A nanobody against a zinc-finger-containing protein from Luteimonas

The surface this nanobody covers combines a proline- and cysteine-rich loop near the target's N-terminus with a partly helical patch near its C-terminus. The target is a zinc-finger-containing protein from Luteimonas, and the sequence may be just one domain of it. Every structure and binding outcome here comes from computation, not experiment.

Target sequence: MRLRRRRRPVRTRRERERAIPRVACPYCCRPAALLHSQSRGYPYPANWGPAWKCATCDACIRCYAGSERPLGSLANAETREWRRRAHAALDAFWRDGGMSRSAAYRWMAKAMGLTKAEAHIGRMDPEACRQLIELIGRRER

Starting nanobody: QVQLVESGGGLVQAGGSLRLSCAASGFTLSFNVLYWYRQAPGKEREWVAAISGYGGRTEYADSVKGRFTISRDNAKNTVYLQMNSLKPEDTAVYYCYVNFLGPYWGQGTQVTVSA

Numbering is sequential along each chain, not by an antibody scheme. Each round mutates the current lead, the best design so far, and residues belong to the nanobody unless marked as the target's.

In round 1, predicted binding after V33F is far worse than that of the starting design. Val33, in CDR1, sits against target Pro26 and Cys29, whereas the mutant has no reliable pose. A phenyl ring is probably too bulky for this spot.

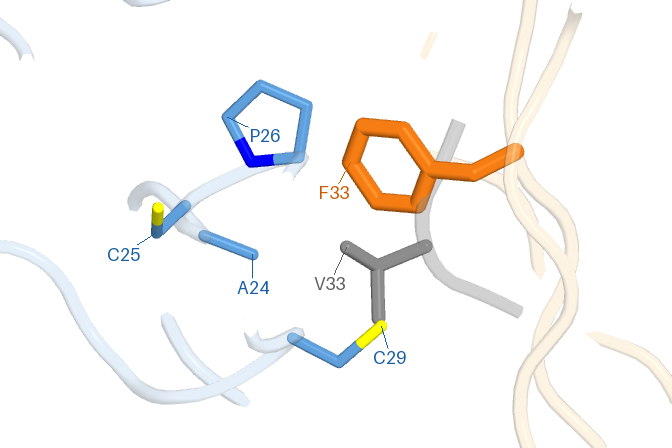
V33F near target Pro26 and Cys29, with the old side chain gray, the new one orange and target residues blue. The close-ups each come from a single predicted structure, whose polar contacts are dashed; the text counts only contacts that most of the models share.

With V33E+N99Q in round 2, the modelled complex seems far more loosely bound and cannot be placed with confidence. Glu33 brings charge to a nonpolar contact, while Gln99 lengthens a CDR3 side chain that hydrogen-bonds to the backbone of target Arg22. Either could be responsible.

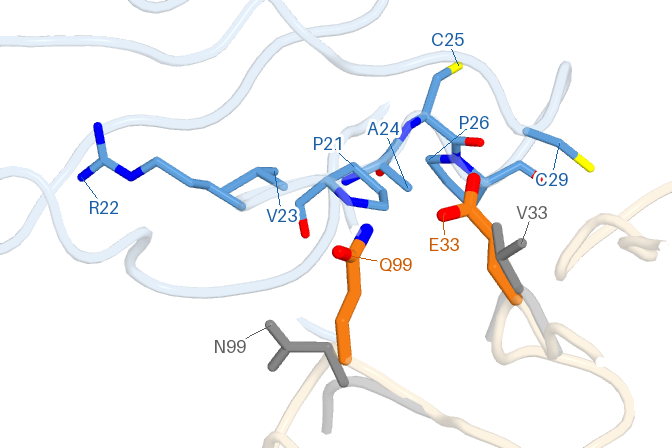
V33E+N99Q laid onto the earlier pose, near target Arg22, Pro26 and Cys29.

Round 3 introduces Y35K+Y54K, and the predicted outcome is a steep decline, with no dependable pose. Tyr35 rests on target Pro21, and Tyr54, in CDR2, on target Pro26, Tyr27 and Asp125. Flexible, charged lysines are probably poor substitutes for these broad rings.

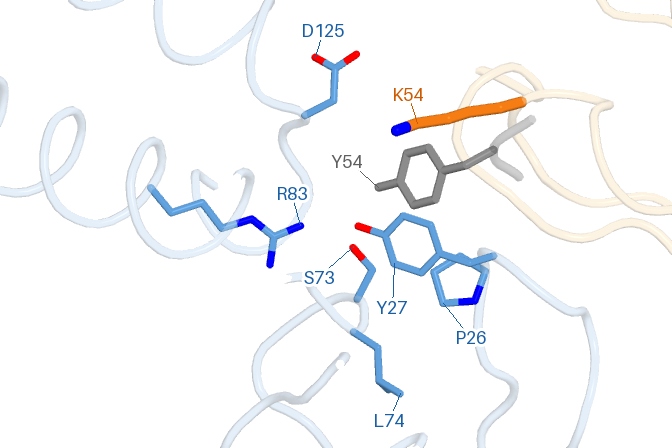
Y54K laid onto the earlier pose, near target Pro26, Tyr27 and Asp125.

Round 4, S30R, is a predicted improvement on the starting design and becomes the current lead. Ser30 in CDR1 has no lasting contact, but the longer arginine reaches target Gln131 and hydrogen-bonds to it. Phe31 shifts from target Asp125 to Leu114, Met124 and Ala128, a more natural setting for its ring. These gains apparently outweigh lost contacts of Val33 and Gly53 with target Pro26.

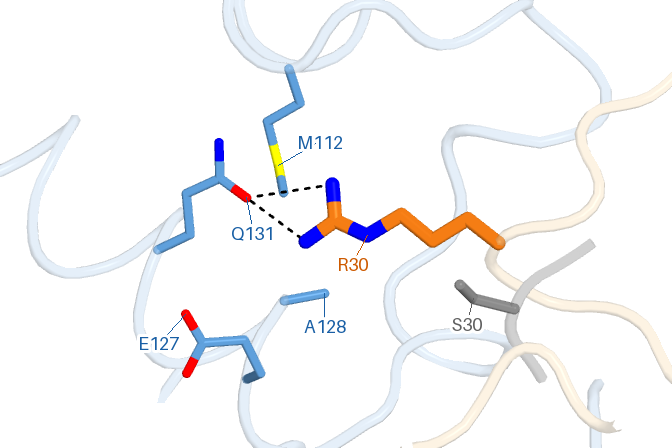
S30R near target Glu127, Ala128 and Gln131.

In round 5, R30I+S52H sharply reduces predicted binding, leaving the pose uncertain. Isoleucine cannot make the hydrogen bond to target Gln131. Histidine may also crowd the place where the small Ser52 hydrogen-bonds to the backbone of target Pro26.

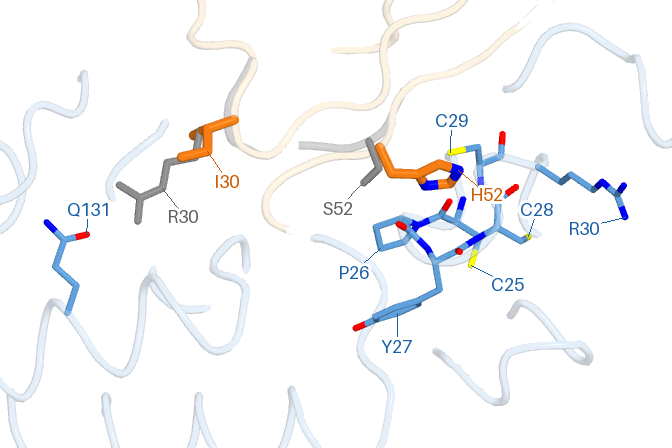
R30I+S52H laid onto the earlier pose, near target Pro26, Tyr27 and Gln131.

Round 6 tries T28A+Y54N: a worse binder, by prediction. Ala28 keeps its backbone hydrogen bond to target Glu118 but loses threonine's side-chain bond and packing. Tyr54 in the lead lies against target Pro26 and Asp125 and hydrogen-bonds to target Ser73 and the Arg123 backbone, whereas Asn54 holds no steady contact. Both losses may contribute.

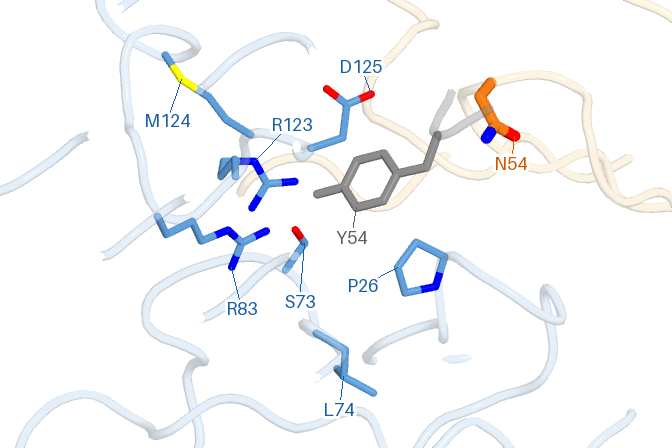
Y54N near target Pro26, Ser73, Arg123 and Asp125.

In round 7, computed binding after R57N is on par with the current lead, which stays. Arg57 in CDR2 only grazes the target loop, while asparagine packs on target Tyr27 and hydrogen-bonds to its backbone. Glu59 gains a salt bridge to target Arg30, but Tyr97 loses hold of target Pro21, so the changes may cancel.

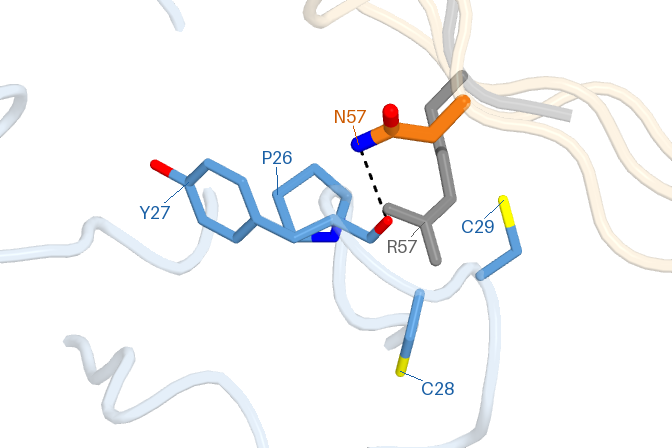
R57N near target Tyr27, Cys28 and Cys29.

With S52A+G53A in round 8, the modelled complex seems far more tightly bound, and this becomes the current lead. Ala52 trades serine's hydrogen bond for packing on target Tyr27. Ala53 rests on target Pro26, where glycine had no steady contact, and the backbones of both Ala53 and Tyr54 now hydrogen-bond to that proline's backbone. Val33 regains its contact there too.

Meanwhile, the nanobody's Arg30 switches from target Gln131 to a salt bridge with Asp125, and Phe31 leaves target Leu114 and Met124. Small methyl groups plausibly fill gaps and steady CDR2, though neither alanine is tested alone.

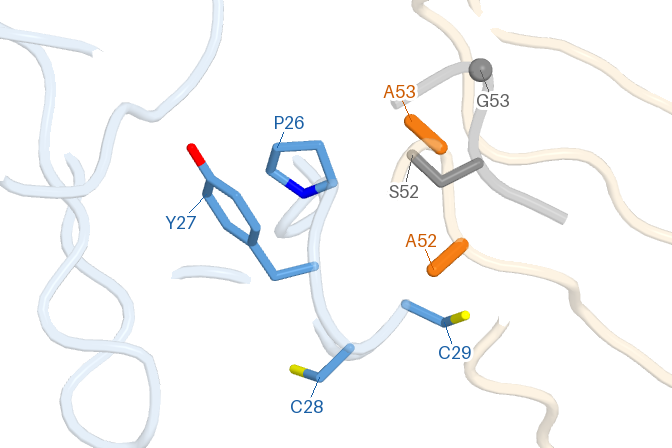
S52A+G53A near target Pro26, Tyr27 and Cys28.

Round 9 brings Y54F+G56D, and the predicted outcome is an improvement, making it the current lead. Phe54 keeps tyrosine's backbone bond and its packing on target Pro26, Tyr27 and Asp125, and adds Met124. The nanobody's Arg30 returns to target Gln131, and Phe31 to target Leu114 and Met124. Dropping the hydroxyl may suit this largely nonpolar site. Neither Gly56 nor Asp56 has a steady contact, but an indirect effect remains possible.

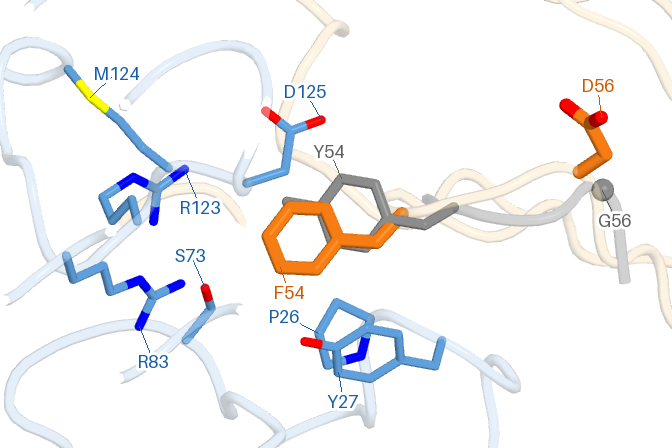
Y54F+G56D near target Pro26, Tyr27, Met124 and Asp125.

Round 10, Y97H, shows no real predicted change from the current lead and is not kept. Tyr97 in CDR3 packs on target Ile20, which the smaller histidine only brushes. Framework residues Tyr37 and Trp105 also cover that isoleucine, perhaps making this contact dispensable.

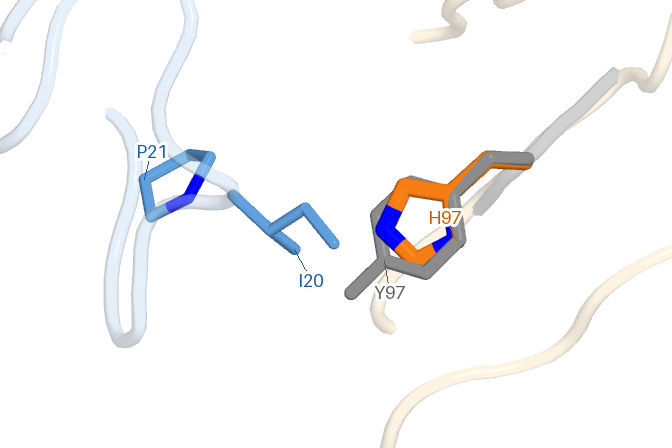
Y97H near target Ile20 and Pro21.

In round 11, F31V+A53Y greatly reduces predicted binding. Val31 lies against target Arg123 and Asp125 instead of the nonpolar Leu114, Met124 and Ala128. Tyr53 keeps the backbone bond to target Pro26 and adds a hydrogen bond to Asp125, but Phe54 loses target Met124 and the nanobody's Arg30 loses target Gln131. A new polar contact seems poor compensation for disturbed hydrophobic packing.

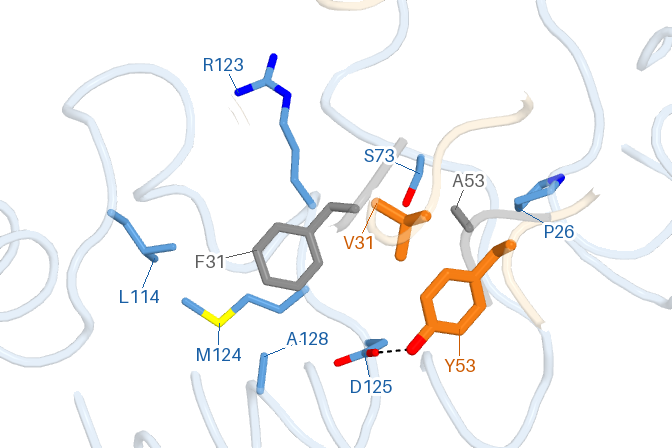
F31V+A53Y near target Pro26, Leu114, Arg123, Met124, Asp125 and Ala128.

Round 12 tests F31E: a worse binder in the model. Glutamate only skims target Arg123, Met124 and Ala128, and the neighbouring Arg30 again loses its bond to target Gln131. This single mutation suggests that the patch prefers a hydrophobic ring to a charge, even with a target arginine nearby.

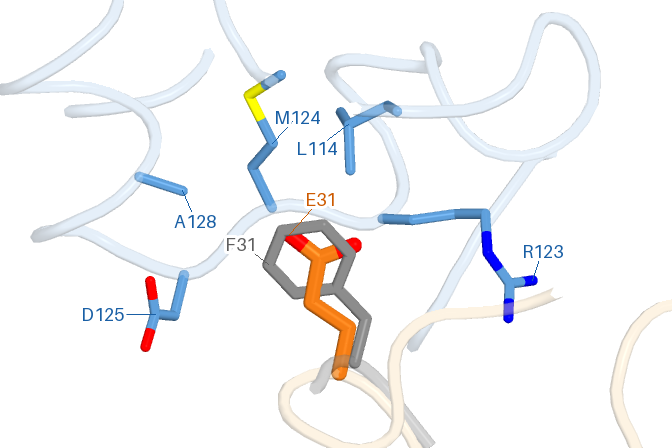
F31E near target Leu114, Arg123, Met124 and Ala128.

In round 13, predicted binding after G26D+A53E is far worse than that of the current lead. Position 26 in CDR1 hardly touches target Thr115 before or after, and Glu53 retains alanine's contacts with target Pro26. However, Val33 loses that proline and Phe31 loses target Met124, while Glu44 gains a salt bridge to target Arg11. Added negative charge may be unwelcome, but the contacts do not explain so large a drop.

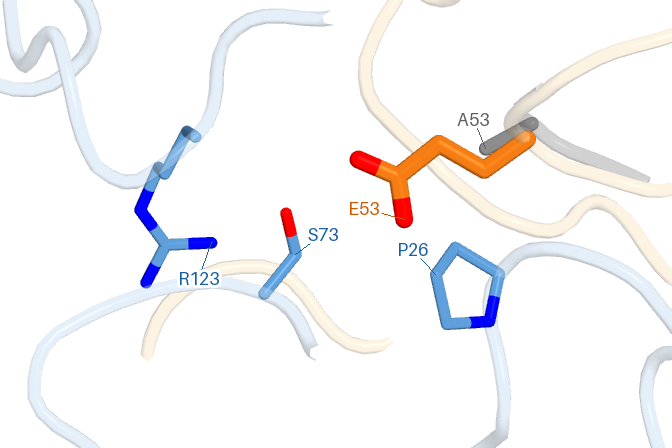
A53E near target Pro26, Ser73 and Arg123.

With R57Y in round 14, the modelled complex seems just as tightly bound, and the lead is unchanged. Arg57 now packs on target Cys28, close to the like charge of target Arg30. Tyrosine removes that pairing and also touches target Cys29, without evident benefit. Position 57 appears tolerant.

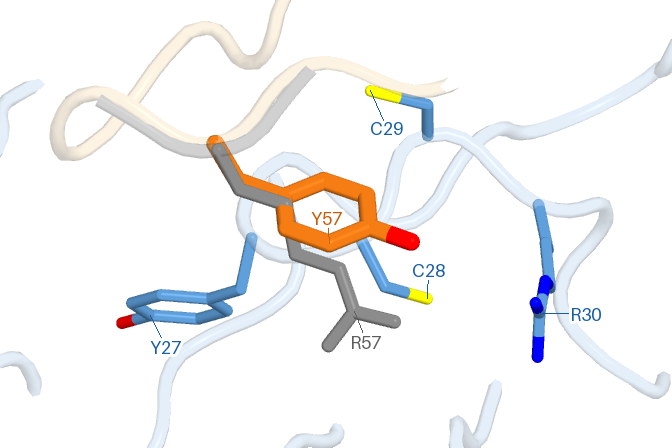
R57Y near target Cys28, Cys29 and Arg30.

Round 15 makes F54L+R57V, and the predicted outcome is a decline. Val57 still packs on target Cys28, but Leu54 makes only glancing contact with target Pro26, Tyr27 and Asp125 and loses the backbone bond. Phe31 also slips off target Leu114 and Met124. Given the tolerance at 57, the missing ring is the likelier cause, suggesting that hydrophobicity alone is not enough at 54.

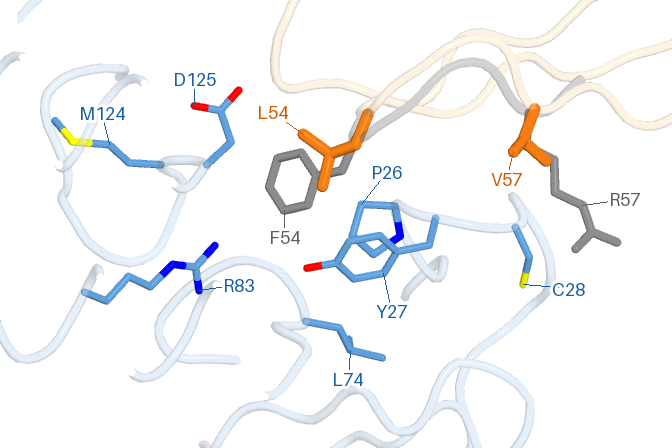
F54L+R57V near target Pro26, Tyr27, Cys28, Met124 and Asp125.

Round 16, A53T+Y97R, is a predicted step down from the current lead. Thr53 keeps alanine's contacts, but Val33 loses target Pro26 and Tyr35 loses a hydrogen bond to the backbone of target Cys29. Arg97 scarcely reaches target Ile20, where tyrosine packed. Branching at 53 or charge at 97 could be the cause.

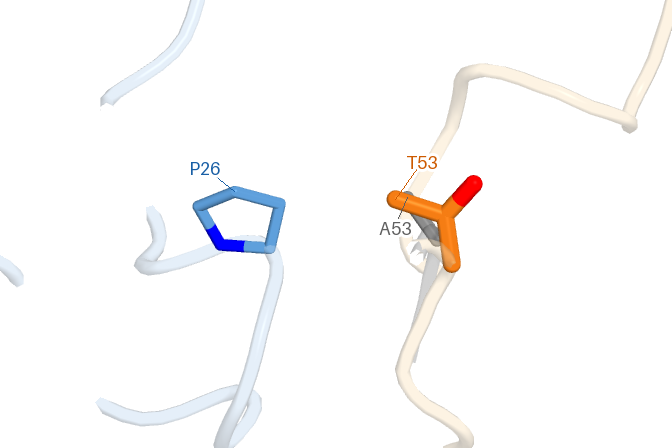
A53T beside target Pro26.

In round 17, N99H does not appreciably alter predicted binding and is not carried forward. Asn99 hydrogen-bonds to the backbone of target Arg22, which histidine only grazes. That bond seems to contribute little.

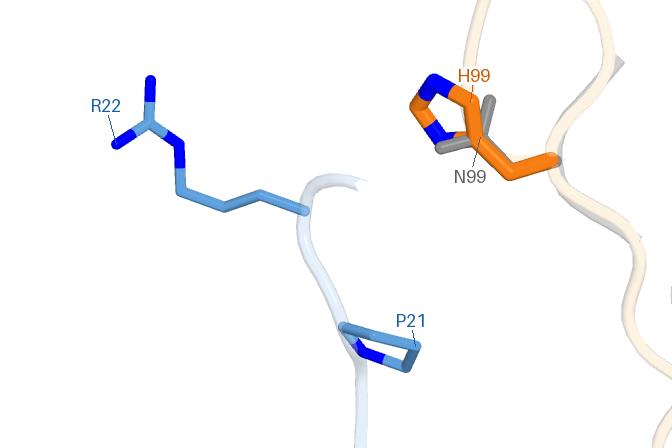
N99H near target Pro21 and Arg22.

Round 18 tries F54G: a worse binder, as computed. Glycine keeps none of phenylalanine's contacts with target Pro26, Tyr27, Met124 and Asp125. Phe31 also loses target Met124, and the nanobody's Arg30 swaps target Gln131 for Asp125. The ring at 54 appears to tie the target's loop and C-terminal patch together.

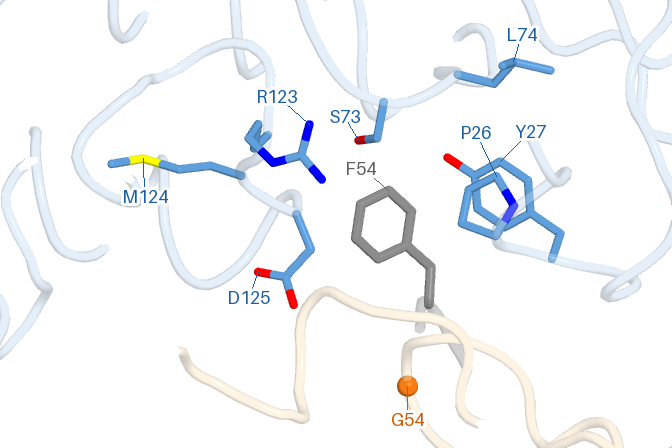
F54G near target Pro26, Tyr27, Met124 and Asp125.

The best design overall is the round 9 lead, carrying S30R+S52A+G53A+Y54F+G56D. It has a confidently modelled interface and is predicted to bind far better than the starting nanobody.

Final nanobody: QVQLVESGGGLVQAGGSLRLSCAASGFTLRFNVLYWYRQAPGKEREWVAAIAAFGDRTEYADSVKGRFTISRDNAKNTVYLQMNSLKPEDTAVYYCYVNFLGPYWGQGTQVTVSA

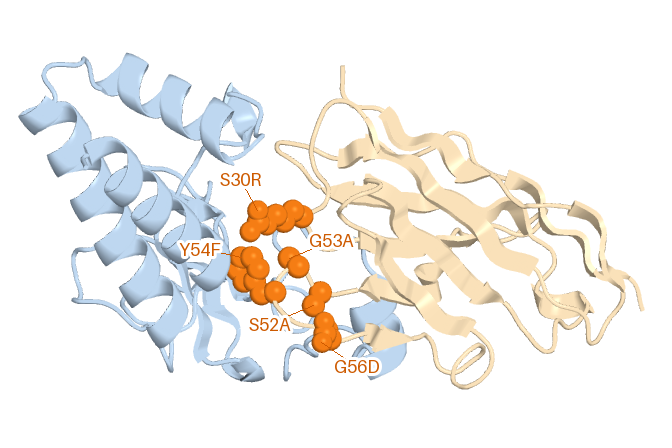
The whole final complex, with the target pale blue, the nanobody pale orange and side chains that differ from the start as orange spheres.

For this target, the predictions favor a close fit of CDR1 and CDR2 around target Pro26 and the nonpolar patch around target Met124. That means an aromatic ring at 54, phenylalanine at 31, a compact valine at 33, and alanines together at 52 and 53. Arginine at 30 is favored for its reach to target Gln131 or Asp125. Thr28 against target Glu118 and Tyr35 against target Pro21 are sensible to keep, though neither is tested alone. Positions 57, 97 and 99 accept some substitutions without predicted gain.

The predictions argue against bulk at 33, negative charge at 31 and removing the ring at 54. Residues larger than alanine at 53, and histidine at 52, also fare poorly, although always alongside another mutation. New hydrogen bonds or salt bridges do not make up for lost packing when the rings at 31 and 54 are disturbed.